# Side-chain swaps in a minibinder against a probable bacterial acetyltransferase

The target is a probable acetyltransferase protein from bacteria.

Target sequence: MWPVPPTPEPHSVHSLDIETPRLLLHPLQESDAPFILELVNEPAFLANIGDKDVHDLAGARNYIEKGPQASYRQHGHGLLMVALRDNGEPVGICGLVKRDSLPYPDIGYAFLQRHWGRGYASEAGAACLEHGRNALGIICVVGITAPHNQGSIRVLEKLGLVYDRTLDLPGIDGPSLYFVPSGSEPG

Starting binder sequence: MEEEIAEGYRELQELYKRHPDNPEVEELILDFIRALAEYYYGGGDERPIREAIARIREYIRRLQ

This is the structural model for those sequences.
């Protein structure tokens, strides 16, 4: 049933829109640079993800253009803006990320710390996985996270992924835990 | 306060969309981000957020 859209046009920005009971997910636009600047400079973001190249609005615009927007063009998916359905407040980002270093897309997410503990990451992540399967034909999605990021580990587990191994990935400081789909996961 | 914050984000997004290289708009955005951090991670004072939103709205009025 949900989502049950008509077949979108291949290059339509709206073909990436996802709704959940509490959230709206939309492609990132350059006008989202203020939110991106806030998000990527939060202490929790720096500690758990570690992105130090976005220091001003021009940098945030560049991040959006060269990251998510390039990914939408190249792969038909990428990190989406996540906003509250009720009032439109931006709360985070979530989406399927394709890295050259991994054979499958990974589910990525980052939320403002003040919005943690409400199940938004799990809700958005599940919707992204379902959209990937139903609209994009993506049946295998993996997860990566820092070993100390217990919140992210729990989200990946709620999404039905299981720990597989620890990896060193290009562009990421320190080891990454690698999670893969379970075959017949009891939950 | 939550509805006011959501409106603040929306208004800043529109200002930035129309004026992406304007230093005054950038200052409004940075002030808003700082006010949010002080409220949620500092002492919980709502006045800086309300003042930041008021400055955004006043700036929007002057452009019209």
């Amino acid at each position: 049933m949900w989502p049950v859209p008509p077949t979108p046009e291949p290059h339509s920005v709206h073909s990436l829109d996802i709704e959940t009971p509490r959230l709206l997910l939309h492609p990132l636009q350059e006008s989202d640079a203020p939110f991106i600047l806030e998000l990527v400079n939060e202490p929790a973001f720096l500690a758990n993800i570690g992105d130090k190249d976005v220091h001003d609005l021009a940098g945030a615009r560049n991040y959006i253009e060269k990251g998510p927007q390039a990914s939408y063009r190249q792969h038909g998916h990428g990190l989406l803006m996540v906003a509250l359905r009720d009032n439109g407040e931006p709360v985070g980002i979530c989406g399927l990320v394709k890295r050259d270093s991994l054979p499958y897309p990974d589910i990525g997410y980052a939320f403002l710390q003040r919005h943690w503990g409400r199940g938004y990451a799990s809700e958005a992540g599940a919707a992204c996985l379902e959209h990937g399967r139903n609209a994009l034909g993506i049946i295998c999605v993996v997860g990566i996270t820092a070993p100390h990021n217990q919140g992210s580990i729990r989200v990946l587990e709620k999404l039905g992924l299981v720990y597989d191994r620890t990896l060193d990935l290009p562009g990421i400081d320190g080891p990454s835990l690698y999670f893969v789909p379970s075959g017949s996961e009891p939950g | 306060m939550e509805e006011e914050i959501a409106e603040g984000y929306r208004e800043l997004q529109e200002l930035y969309k129309r004026h992406p290289d304007n230093p005054e708009v950038e200052e409004l955005i940075l002030d808003f981000i700082r006010a949010l951090a002080e409220y949620y991670y500092g002492g919980g004072d709502e006045r800086p957020i309300r003042e930041a939103i008021a400055r955004i709205r006043e700036y929007i009025r002057r452009l019209q």

All structures and binding effects described here are computed predictions, not laboratory measurements.

## Trial 1: A6->Y

Following A6->Y, the complex with the target is predicted to be far less stable. In the binder's first helix, A6 rests against target N87 and E89. Tyrosine keeps these contacts and adds a hydrogen bond to the N87 backbone, but binder Y9 loses target E89, and binder Y16 and P20 lose contacts with target R61. The large ring probably shifts the helix, costing more than its new bond returns. Alanine stays.

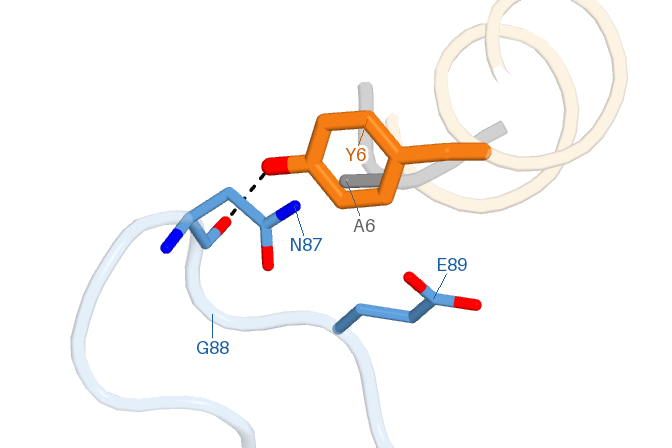
A6->Y beside target N87, G88 and E89, with the old side chain in gray, the new one in orange and target residues in blue. The close-ups each come from a single predicted structure, whose polar contacts are dashed; only those that persist from model to model count as bonds in the text.

## Trial 2: L36->F

Against the best design so far, still the starting one, L36->F is predicted to make a much poorer binder. L36, in the binder's second helix, only grazes target E38 and R114. With phenylalanine, the binder cannot be placed reliably on the target. A lightly contacting position may still be selective about shape.

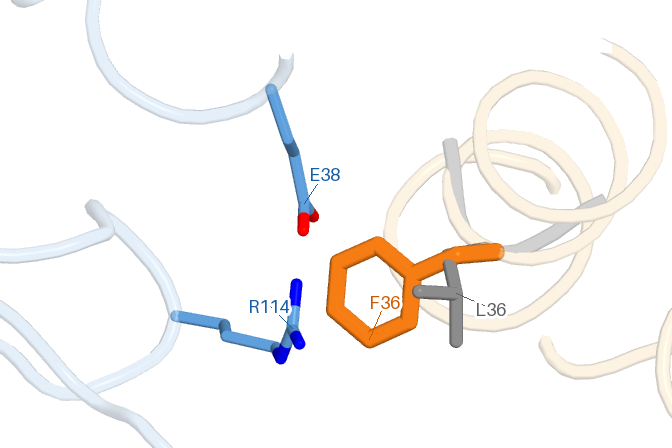
L36->F near target E38 and R114, with the variant laid onto the earlier design's pose.

## Trial 3: P20->A

When P20->A is modeled, the complex is destabilized. P20 lies in the loop after the binder's first helix, where its backbone hydrogen-bonds to target R61. Alanine hardly reaches R61, and the salt bridge from binder D21 to that arginine also goes. Proline restricts backbone motion, so it plausibly holds this loop in a useful shape.

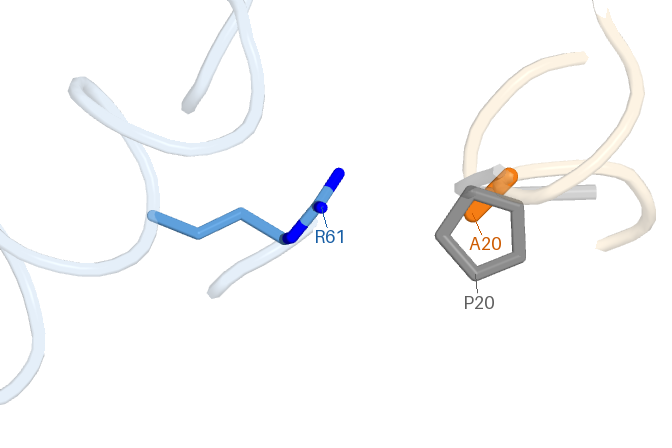
P20->A beside target R61.

## Trial 4: I33->V

Following I33->V, the modeled complex is much less stable. I33, in the binder's second helix, lies against target L37 and E38. Valine is also hydrophobic and branched, and only one carbon smaller, yet no dependable binding arrangement emerges. This patch seems to need the full reach of isoleucine.

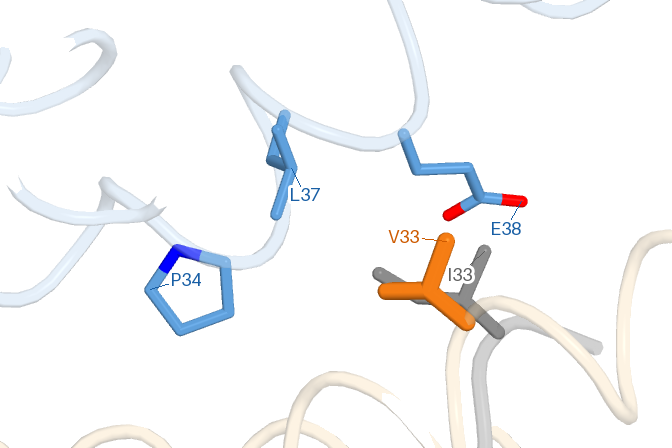
I33->V among target P34, L37 and E38.

## Trial 5: L36->I

Compared with the best design so far, L36->I is predicted to weaken binding. Isoleucine brushes target E38 and R114 just as leucine does, while binder Y9 trades its contact with target E89 for one with P34. The contacts at position 36 do not explain the loss, though leucine's shape may help seat the binder's helices.

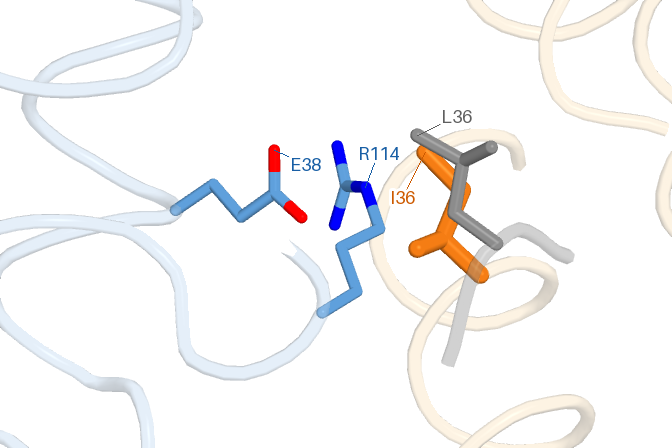
L36->I near target E38 and R114.

## Trial 6: I33->K

Modeling I33->K strongly destabilizes the complex. Lysine could in principle pair with target E38, but without the isoleucine against L37 and E38, the binder's placement becomes uncertain. Together with the valine result, this suggests that a close nonpolar fit matters more here than a complementary charge.

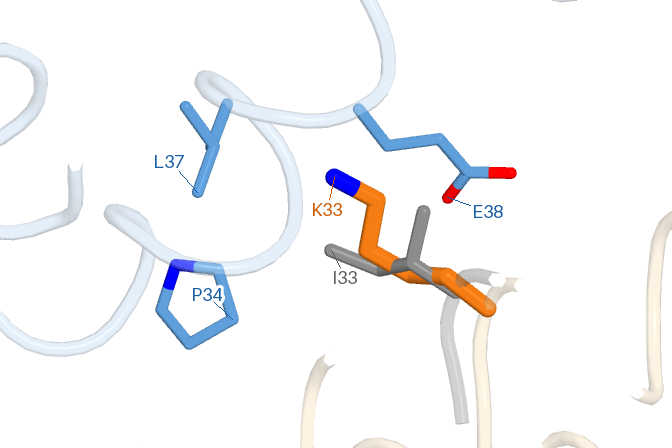
I33->K among target P34, L37 and E38.

## Trial 7: P20->E

Following P20->E, the complex is predicted to be less stable. The binder loop loses its backbone hydrogen bond to target R61, and the new carboxylate sits near target E30, which is also negative. Repulsion may contribute, but alanine also fares worse without any charge, so the loss of proline is the likelier shared cause.

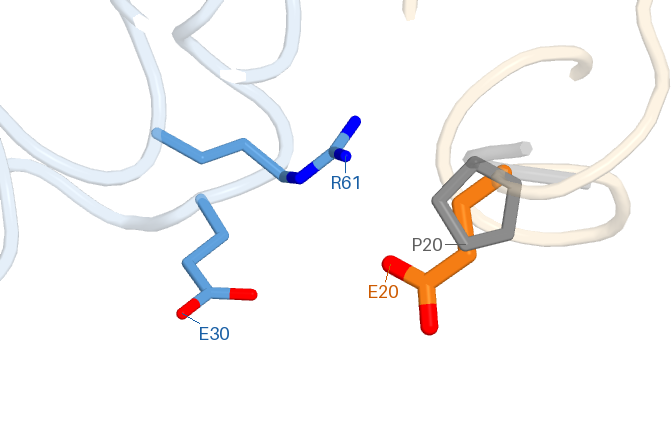
P20->E beside target E30 and R61.

## Trial 8: E27->R + I60->V

Against the best design so far, E27->R + I60->V is predicted to make a better binder. Position 27 is in the binder's second helix and position 60 in its third, and neither holds a lasting target contact before or after. The backbone hydrogen bond from binder P20 to target R61 is even lost.

The contacts therefore do not explain the gain. Altered charge or internal packing might, but neither swap is tested alone, so neither can take the credit. Both are carried forward.

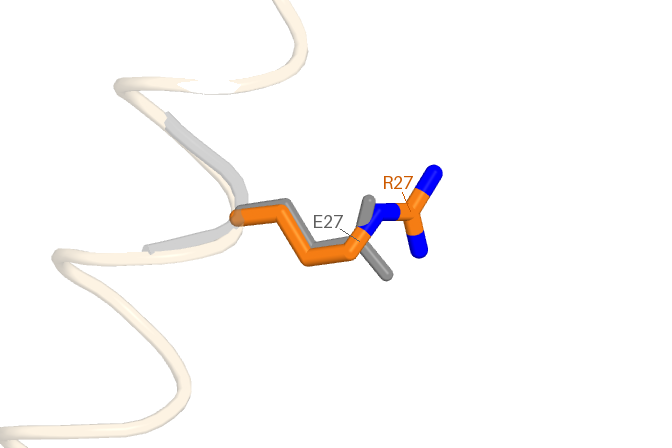
E27->R, with no target residue close enough to be drawn.

## Trial 9: Q13->S

When Q13->S is modeled, the complex is stabilized. In the binder's first helix, glutamine leans on target S31 and hydrogen-bonds to D32. Serine replaces these contacts with a hydrogen bond to the S31 backbone. A short side chain has less freedom to lose on binding, which may make its bond more economical. S13 joins R27 and V60 in the best design so far.

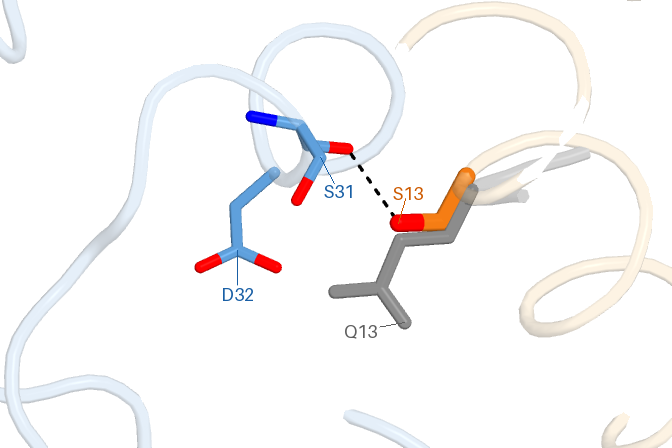
Q13->S beside target S31 and D32.

## Trial 10: Y16->D

Following Y16->D, the computed complex is far less stable. From the binder's first helix, Y16 spreads across target A33, P34, L57 and R61. With aspartate, no trustworthy bound position is found. A small charged group probably cannot replace a broad ring on this largely nonpolar patch, even with an arginine nearby.

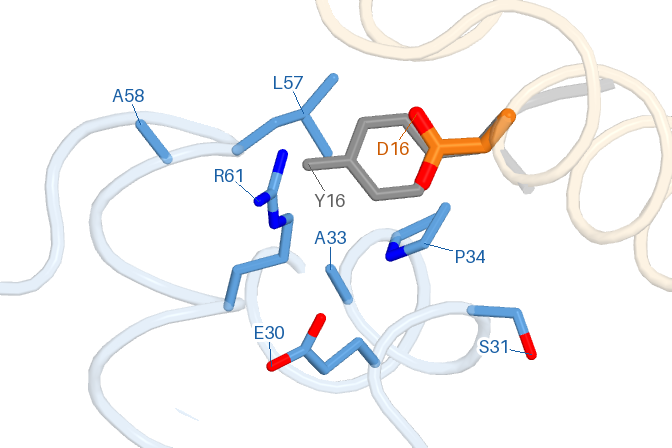
Y16->D laid onto the earlier design's pose, with target residues including A33, P34, L57 and R61.

## Trial 11: A6->N

Relative to the best design so far, A6->N is predicted to leave a much poorer binder. Asparagine only skims target N87 and E89, where alanine sits snugly. Binder Y9 loses target E89, and binder S13 loses its bond to the target S31 backbone. New contacts from binder Y16 to target S31, and from binder P20 and D21 to target R61, do not compensate. As with tyrosine, a larger residue here appears to unseat the first helix.

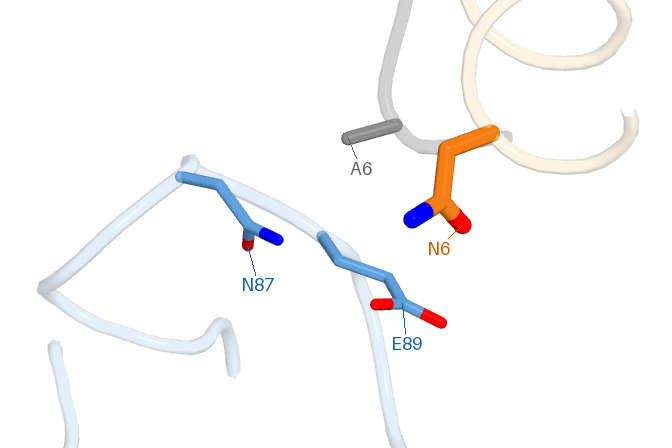
A6->N beside target N87 and E89.

## Trial 12: D21->N

With D21->N modeled, the complex is destabilized. In the best design so far, this binder loop residue makes only glancing contact with target R61, and asparagine does the same. The contacts alone give no explanation. Since the swap keeps the size and removes the charge, a lost attraction to the arginine is a reasonable inference.

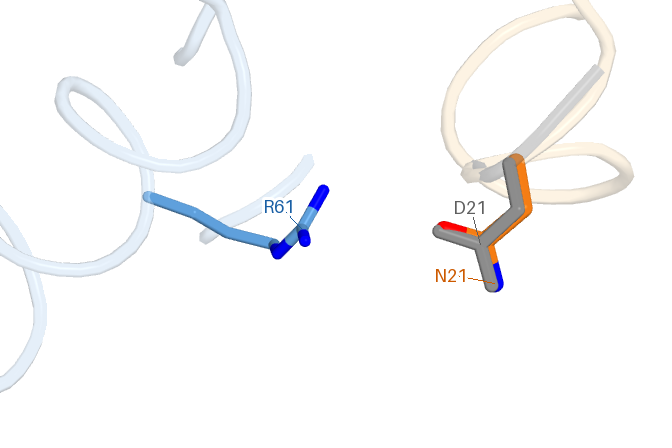
D21->N near target R61.

## Trial 13: I29->L

Following I29->L, predicted stability falls sharply. I29, in the binder's second helix, nestles against target P34 and L57. Leucine has the same atoms but branches farther from the backbone, and the variant has no well-defined position on the target. Hydrophobicity alone seems insufficient here, and the shape probably has to match as well.

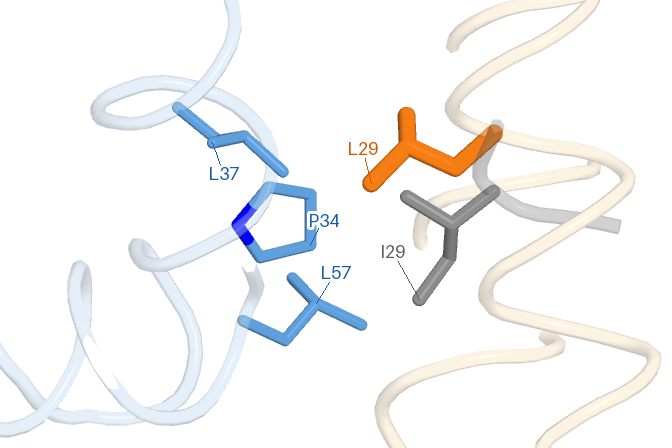
I29->L among target P34, L37 and L57.

## Trial 14: Y40->F

Against the best design so far, Y40->F is predicted to improve binding. In the binder's second helix, either ring lies against target R114, so that contact does not need the hydroxyl. With phenylalanine, the neighboring binder residue Y41 gains a hydrogen bond to the R114 backbone. Removing the hydroxyl may let this end of the helix settle more favorably. F40 is carried forward.

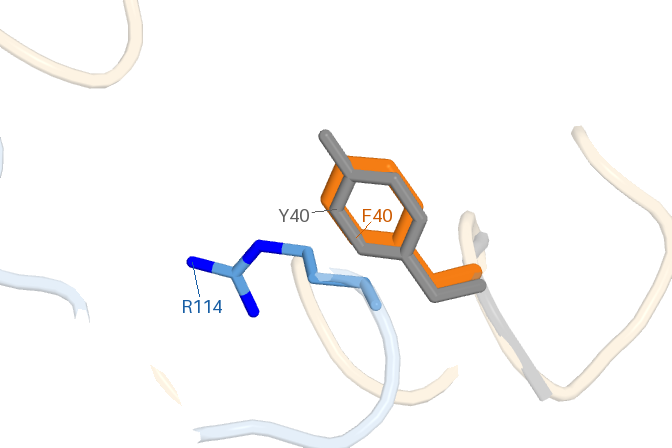
Y40->F beside target R114.

## Trial 15: E26->K

When E26->K is modeled, the complex is greatly destabilized. E26, early in the binder's second helix, rests on target L57. Lysine keeps no consistent target contact, and the whole binder sits differently. The lost packing, the reversed charge or both may be responsible, and the changed placement makes them hard to separate.

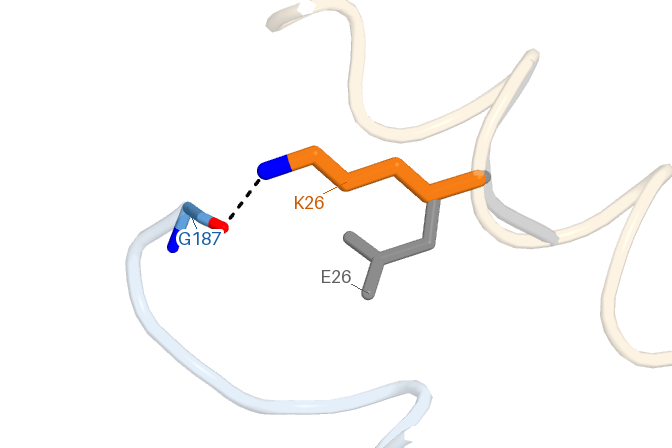
E26->K with the old binder laid onto the new pose and target G187 drawn.

## Trial 16: P20->K

Following P20->K, the complex is expected to be less stable. Proline now makes only faint contact with target R61. Lysine lies against target E30 and R61 and forms a salt bridge with E30, while binder Y16 gains packing against R61.

These added contacts do not account for a loss. Neutral, negative and positive replacements all fare worse at position 20, which points to proline's control of the loop as the more important property. Proline stays.

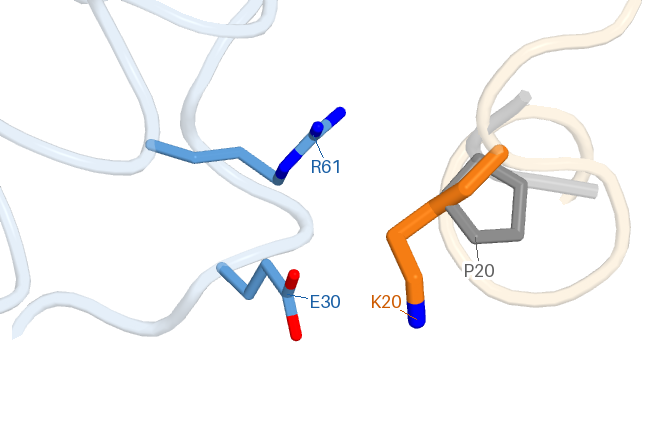
P20->K beside target E30 and R61.

## The final design

The best design overall comes from trial 14 and carries Q13->S + E27->R + Y40->F + I60->V. It is predicted to bind far better than the starting design, and its interface is modeled with confidence.

Final binder sequence: MEEEIAEGYRELSELYKRHPDNPEVERLILDFIRALAEYFYGGGDERPIREAIARIREYVRRLQ

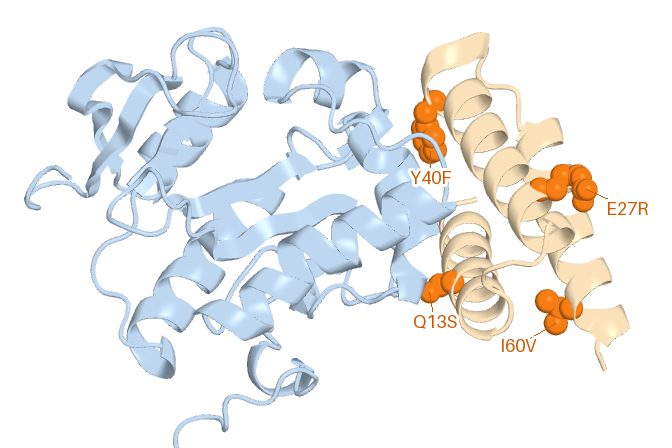
The whole final complex, with the target in pale blue, the binder in pale orange and the side chains that differ from the start as orange spheres.

## What this target wants from a binder

The predictions favor a closely fitted nonpolar center, with binder Y16, I29 and I33 covering target A33, P34, L37 and L57. Position 16 suits a broad aromatic ring, whose hydroxyl can also reach target R61. Positions 29 and 33 suit isoleucine, even over close relatives.

Along the binder's first helix, they favor a small alanine at position 6 against target N87 and E89, and a short serine at 13 bonded to the target S31 backbone. Binder Y9, which is never varied, hydrogen-bonds to target E38 and R114. In the binder's loop, they favor proline at 20 and a negative charge at 21, which forms a salt bridge with target R61 in the final model.

In the binder's second helix, the favored residues are glutamate at 26 against target L57, leucine at 36, and phenylalanine at 40 against target R114. Binder Y41, also never varied, bonds to target E42 and the R114 backbone. Away from the interface, binder R27 and V60 are supported only as a pair.

The predictions argue against enlarging binder position 6, reshaping 29, 33 or 36, putting charges at 16 or 33, replacing P20, neutralizing D21 or reversing the charge of E26. They also show that a new hydrogen bond or salt bridge can come with weaker modeled binding, so each swap is best judged across the whole interface.